Student: The target is bacterial small ribosomal subunit protein bS18.

Target sequence: MNKKSGRDSGLAMPKRRKSDPLVAAKIEFVDYKDVNLLRKFLSESGKILPARITGTSRTNQRMITKAIKRARAIGLLPFSGNS

Starting nanobody: QVQLQESGGGLVQAGGSLRLSCAASERTFSLYDMGWFRQGPGKEREFAAAIRWINRRTYYADSVKGRFTISRDNDKNTVYLQMNSLKPDDTAVYYCAALDWPSLSQLRRPEGYDYWGQGTQVTVSS

Tutor: Every structure and outcome here is a computed prediction, not a laboratory measurement.

Student: The first design is D100S/L104I, in the binder's CDR3. D100 forms a salt bridge and a backbone hydrogen bond with target K40, while L104 grazes target E44. What happens?

Tutor: Computed binding stays about level, so the start remains the parent sequence. S100 keeps the backbone bond but loses the salt bridge, and I104 gains a backbone hydrogen bond to E44. Either the bridge matters little or the effects offset.

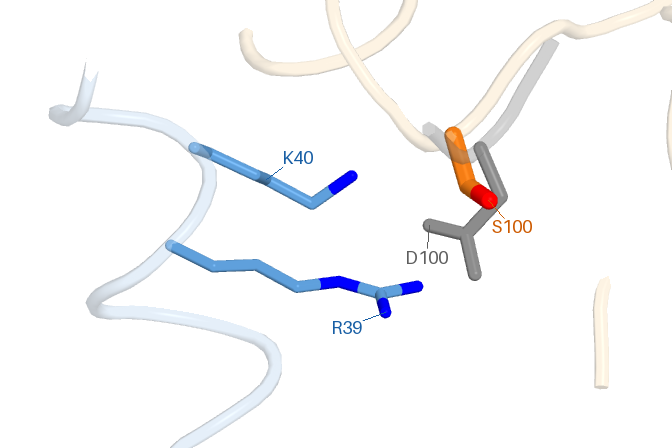
D100S beside target R39 and K40, with the old side chain gray, the new one orange and target residues blue. Throughout, dashed lines are the polar contacts of just the one model drawn; the text goes by what most predictions agree on, which may be fewer bonds.

Student: What about S30Q/D100G? Besides removing that aspartate, it replaces S30 in CDR1, which rests on target P21 and hydrogen-bonds to its backbone.

Tutor: It ranks about the same and is not kept. Q30 preserves both contacts and reaches target A24. G100 only skims target R39 and K40, while binder Y32 now meets K40 and binder W101 meets target P78. These additions may balance the lost bonds.

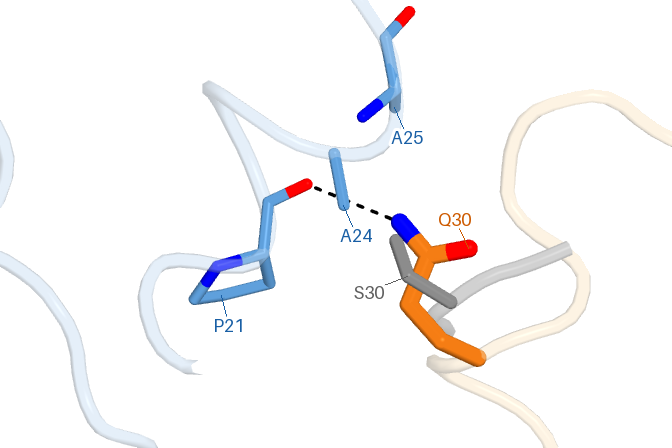
S30Q with target P21, A24 and A25.

Student: S30T/N55F changes the same serine along with N55 in CDR2, which lies against target I53 and shares a backbone-to-backbone hydrogen bond with it. How does it fare?

Tutor: It is a poorer predicted binder, with no reliable placement on the target. Branched threonine or bulky phenylalanine may disturb a close backbone contact, but neither can be singled out.

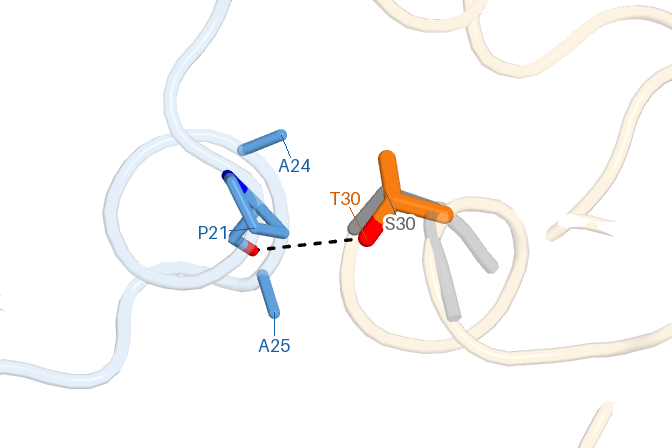
S30T with target P21, A24 and A25.

Student: And N55M/S103T? It replaces that asparagine on target I53, plus S103 in CDR3, which brushes target E44.

Tutor: Computed binding goes up, and this becomes the parent sequence. M55 retains the backbone bond and packing with I53, and T103 still only brushes E44, so these contacts do not explain the gain. Flexible, nonpolar methionine plausibly suits an isoleucine neighbor, though its effect is not isolated.

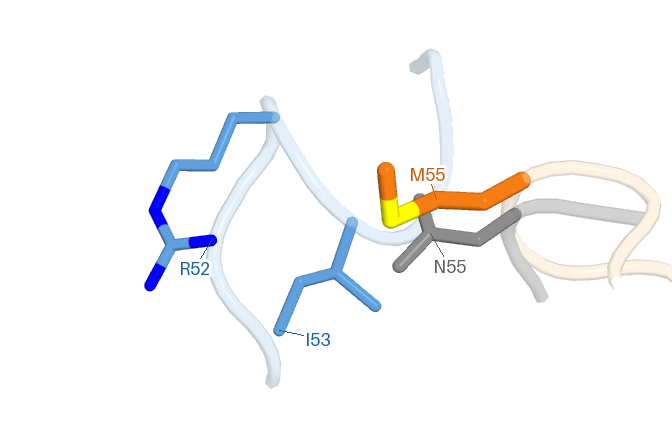
N55M with target R52 and I53.

Student: In CDR3, W101 leans on target R39, and L104 now has a backbone hydrogen bond to target E44. What does W101Y/L104F do?

Tutor: The ranking hardly moves, and the parent sequence stays. Y101 keeps a ring against R39 and adds a hydrogen bond to it, while F104 has only faint contact with E44. One bond may compensate for the other.

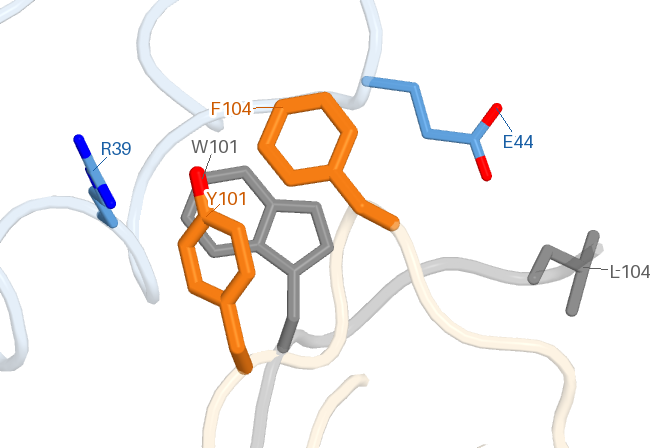
W101Y/L104F with target R39 and E44.

Student: M55G/W101L shrinks two binder residues, the methionine on target I53 and the tryptophan on target R39. What follows?

Tutor: The pair is predicted to diminish binding. G55 has no lasting contact, and L101 scarcely reaches R39. Glycine offers no side chain to bury and may loosen the backbone that paired with I53, although the thinner contact at R39 could also contribute.

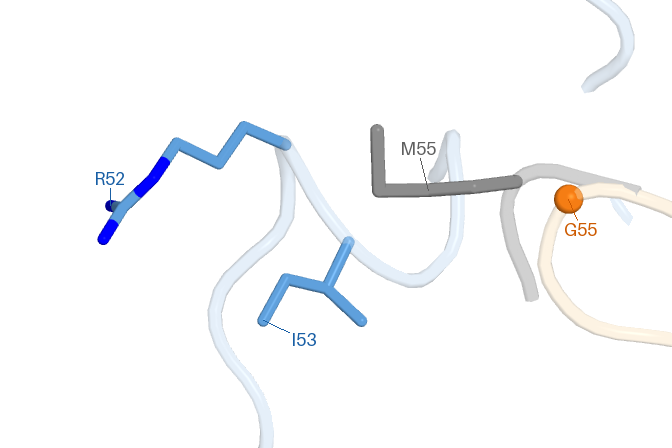
M55G with target R52 and I53.

Student: How about R27Y/W53D? R27 in CDR1 hydrogen-bonds to the backbone of target A25, and W53 in CDR2 sits against target P21, K40, F41 and T54.

Tutor: It ranks far lower, and the complex can no longer be modelled with confidence. A small, charged aspartate seems a poor substitute for a broad ring covering proline and phenylalanine. Losing the arginine's hydrogen bond may add to the cost.

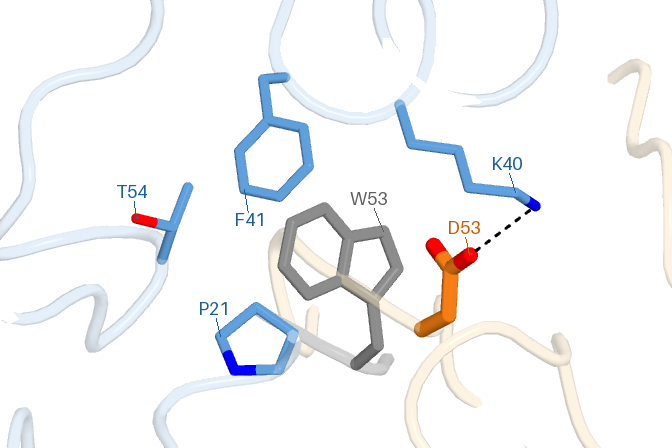
W53D with target P21, K40, F41 and T54.

Student: Y32D/S105R adds two charges. Y32 in CDR1 lightly touches target K40, as S105 in CDR3 does target E44. What is the result?

Tutor: Computed binding goes down, and no dependable arrangement emerges. Both new charges look complementary to their target neighbors, but a salt bridge needs suitable geometry to repay the cost of shedding water. The tyrosine might also support the binder's loops.

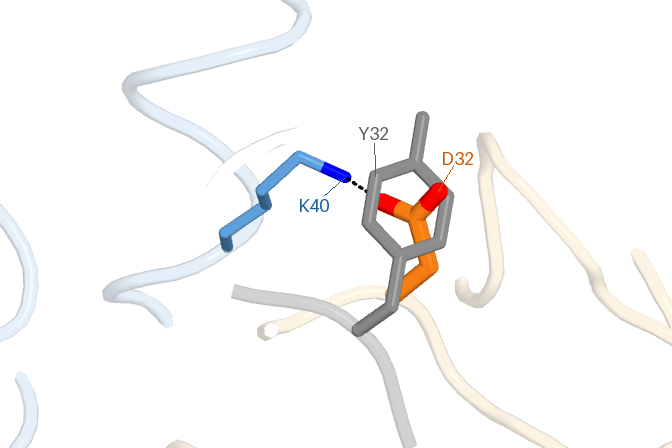
Y32D with target K40.

Student: What of W101F/P102D, in CDR3? W101 lies on target R39, and P102 just reaches target K40.

Tutor: It is a comparable predicted binder and is not carried forward. F101 still lies on R39, while D102 makes no persistent contact despite the nearby lysine. A smaller ring seems sufficient at binder position 101.

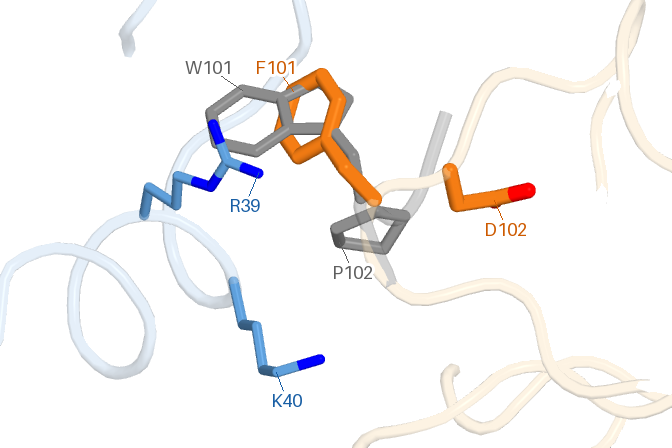
W101F/P102D with target R39 and K40.

Student: I54 in CDR2 nestles against target I53 and T54, and binder S105 grazes target E44. How does I54M/S105N compare?

Tutor: It ranks lower than the parent sequence. M54 keeps target I53 but trades T54 for L49, and N105 loses touch with E44. The longer methionine may fit this patch less snugly, or the cost may come from CDR3.

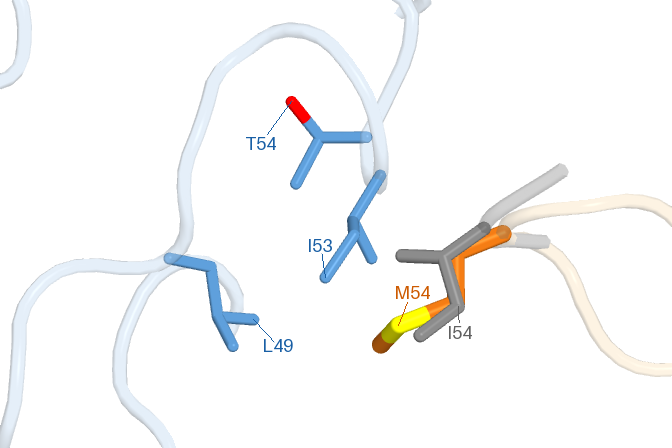
I54M with target L49, I53 and T54.

Student: And L31F/L104P? L31 in CDR1 fits against target P21, K40 and F41, with a backbone hydrogen bond to K40. Binder L104 has its backbone bond to target E44.

Tutor: Predicted binding falls. F31 keeps the leucine's contacts and adds target L22 and L37, while P104 touches E44 without the hydrogen bond. Proline lacks a backbone NH and restricts the loop, and phenylalanine may crowd its site. More contact need not mean a better fit.

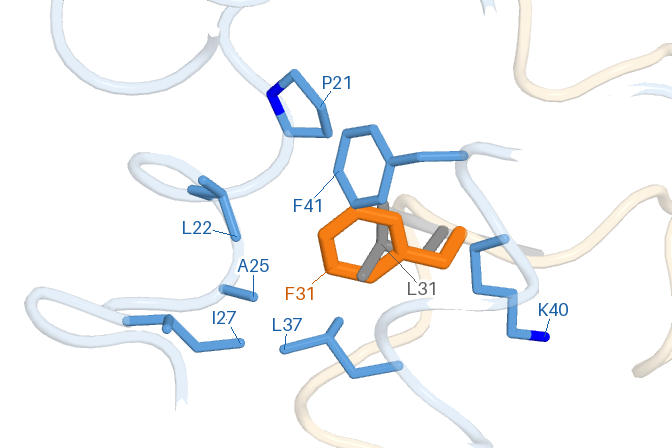
L31F among target P21, L22, L37, K40 and F41.

Student: L31R/M55V replaces the same leucine and the binder methionine paired with target I53. Where does it rank?

Tutor: Far lower, with no trustworthy bound structure. Arginine would bring a charge into largely nonpolar surroundings beside the positive target K40, which is probably unfavorable. The shorter, branched valine may also fit I53 less well.

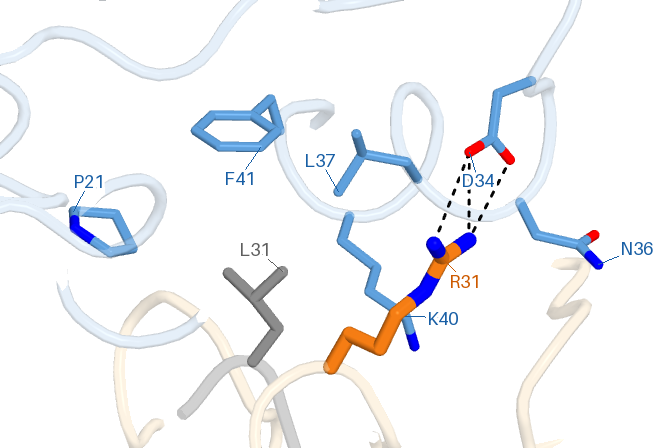
L31R among target P21, L37, K40 and F41.

Student: I54Q/L104D changes the binder's isoleucine on target I53 and T54, and the leucine whose backbone bonds to target E44. How does it do?

Tutor: Computed binding is essentially unchanged, and the parent sequence stays. Q54 still lies against I53, while D104 keeps only a glancing contact with E44. Glutamine's methylene groups may supply enough packing. Since it is about as long as methionine, length alone is unlikely to explain the earlier I54M/S105N result.

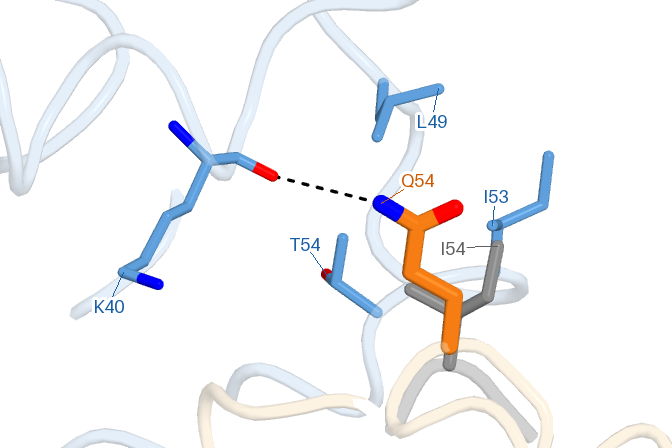
I54Q with target K40, L49, I53 and T54.

Student: L31N/I54T puts polar residues in place of the binder's leucine on target P21, K40 and F41, and its isoleucine on target I53 and T54. What happens?

Tutor: This is a much poorer predicted binder, and its position on the target is uncertain. Because binder position 54 tolerates polar glutamine, the loss of hydrophobic L31 is the likelier cause, though threonine may contribute.

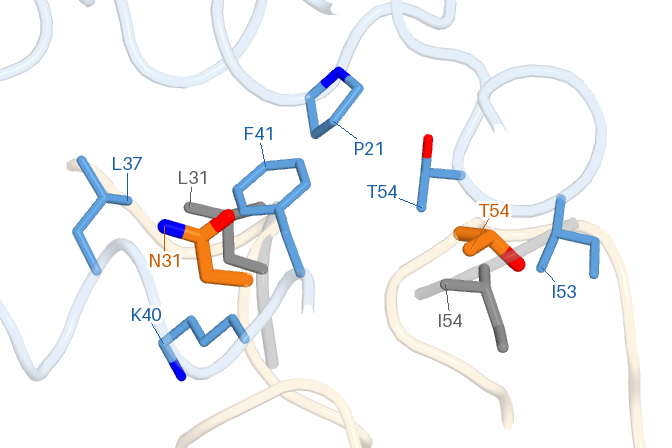
L31N/I54T laid onto the parent sequence's pose, with target P21, K40, F41, I53 and T54.

Student: What does S30N/W101V give? Binder S30 still touches target P21 and bonds to its backbone, and binder W101 rests on target R39.

Tutor: Computed binding goes up sharply, making this the new parent sequence. N30 keeps the hydrogen bond and now lies against target A24 and A25, while V101 contacts target N36 as well as R39. Binder L31 gains target A25 and loses F41. The loops seem to settle differently against the helices, perhaps helped by compact valine, but either change could be responsible.

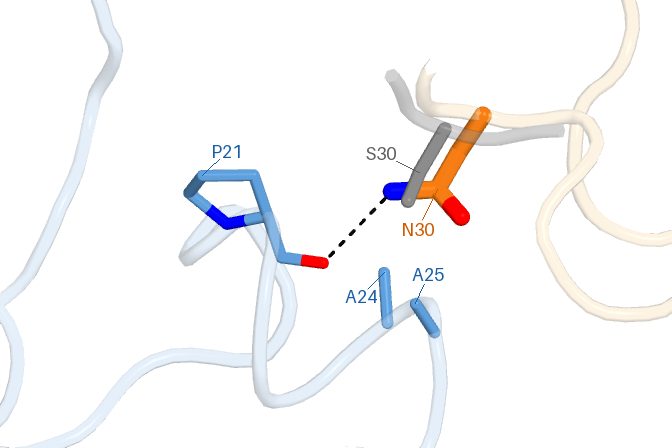
S30N with target P21, A24 and A25.

Student: T28 in CDR1 rests against target A25, while binder R52, in CDR2, has no consistent contact with the target. What comes of T28R/R52M?

Tutor: It is predicted to diminish binding and is dropped. R28 keeps A25, reaches target I27 and forms a salt bridge with target D34, while M52 remains without a regular partner. These contacts do not explain the decline. Binder R52 might help shape the loop that presents W53.

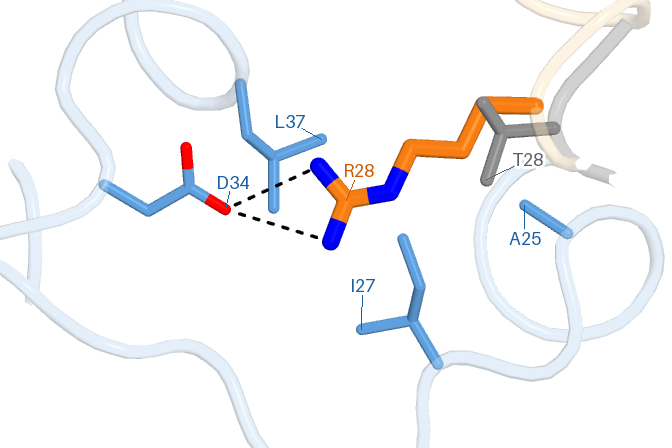
T28R with target A25, I27, D34 and L37.

Student: And L31F/S105E? Binder L31 now sits against target P21, A25 and K40 and keeps its backbone bond to K40. Binder S105 now has a backbone hydrogen bond to target E44.

Tutor: Computed binding goes down steeply, leaving no credible placement. Both designs containing F31 rank lower, which suggests the ring is too bulky there. Glutamate beside the negative E44 could add repulsion.

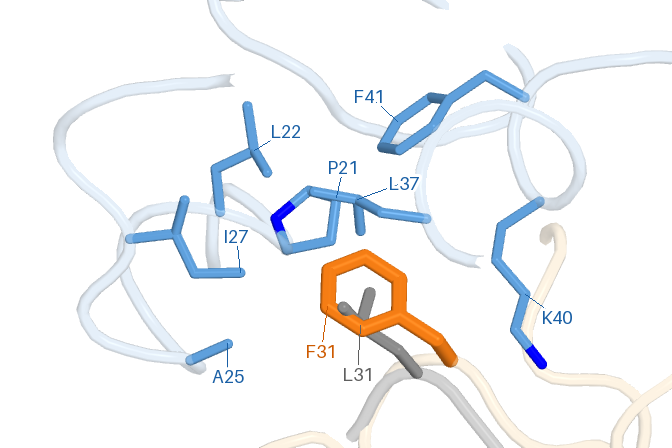
L31F among target P21, A25, L37, K40 and F41.

Student: D100S/T103K changes the binder aspartate with its salt bridge and backbone bond to target K40, and binder T103, which now presses against target E44. What is the effect?

Tutor: It ranks level with the parent sequence and is not kept. S100 holds the backbone bond without the bridge, and K103 ends up near the like-charged target R39 instead of pairing with E44. Every design that replaces D100 comes out about even, so its salt bridge appears dispensable.

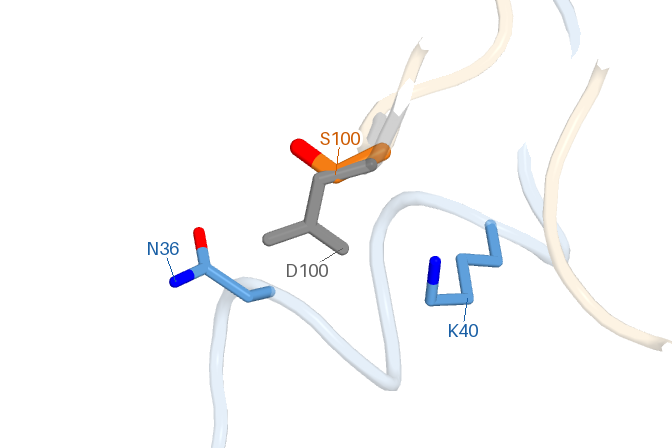
D100S with target N36 and K40.

Student: How about T28R/R56G? It again replaces the binder threonine on target A25, this time along with R56 in CDR2, which has no sustained target contact.

Tutor: It is a better predicted binder and becomes the parent sequence. R28 again lies on target A25 and I27 and bridges to target D34, while G56 makes no lasting contact. Those are the same contacts as in T28R/R52M, so the opposite outcomes point to the accompanying changes. Plausibly R28 helps and losing binder R52 hurts, although G56 could bring a benefit of its own.

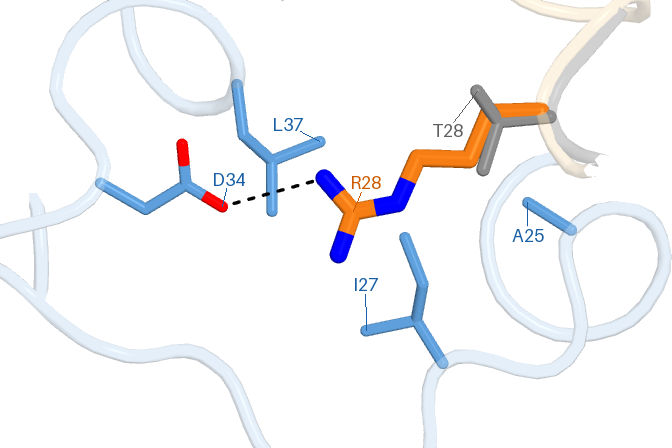
T28R with target A25, I27, D34 and L37.

Student: Which design is the best overall?

Tutor: That one, which carries T28R/S30N/N55M/R56G/W101V/S103T. It ranks far higher than the start, and its interface is predicted with confidence.

Final sequence: QVQLQESGGGLVQAGGSLRLSCAASERRFNLYDMGWFRQGPGKEREFAAAIRWIMGRTYYADSVKGRFTISRDNDKNTVYLQMNSLKPDDTAVYYCAALDVPTLSQLRRPEGYDYWGQGTQVTVSS

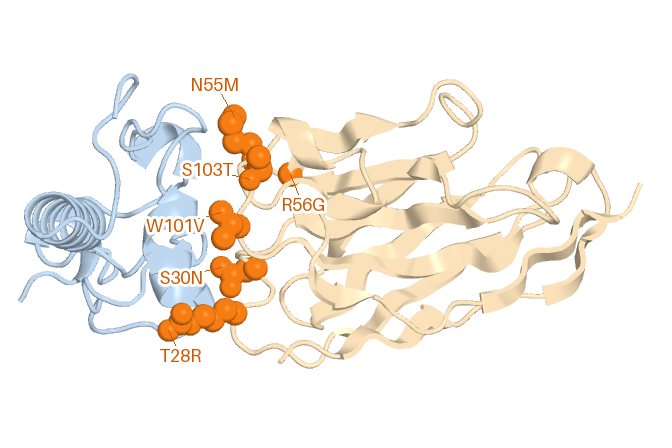
The whole final complex, with the target pale blue, the binder pale orange and the side chains that differ from the start as orange spheres.

Student: So what does this target want from a binder?

Tutor: The predictions favor a nonpolar center of the right size: leucine at binder position 31 against target P21, A25 and K40, and tryptophan at 53 over target P21, K40, F41 and T54. Alongside, binder I54 and M55 cover target I53. Glutamine is tolerated at 54, while flexible methionine looks best at 55.

Around that center, the favored design has arginine at binder position 28 reaching target D34, asparagine at 30 bonding to the backbone of target P21, and compact valine at 101 against target N36 and R39. Each arrives with a second change, so individual credit is uncertain. Binder position 100 holds target K40 through a backbone bond, as 104 and 105 do target E44, and the side chains at 100 and 104 seem fairly free to vary.

The predictions disfavor designs with a charged, polar or aromatic residue at binder position 31, aspartate at 32 or 53, glycine, valine or phenylalanine at 55, proline at 104, or a replacement for S105. They also suggest caution in adding a charge merely because an opposite one is nearby, and in replacing a residue such as binder R52 merely because it makes no regular contact with the target.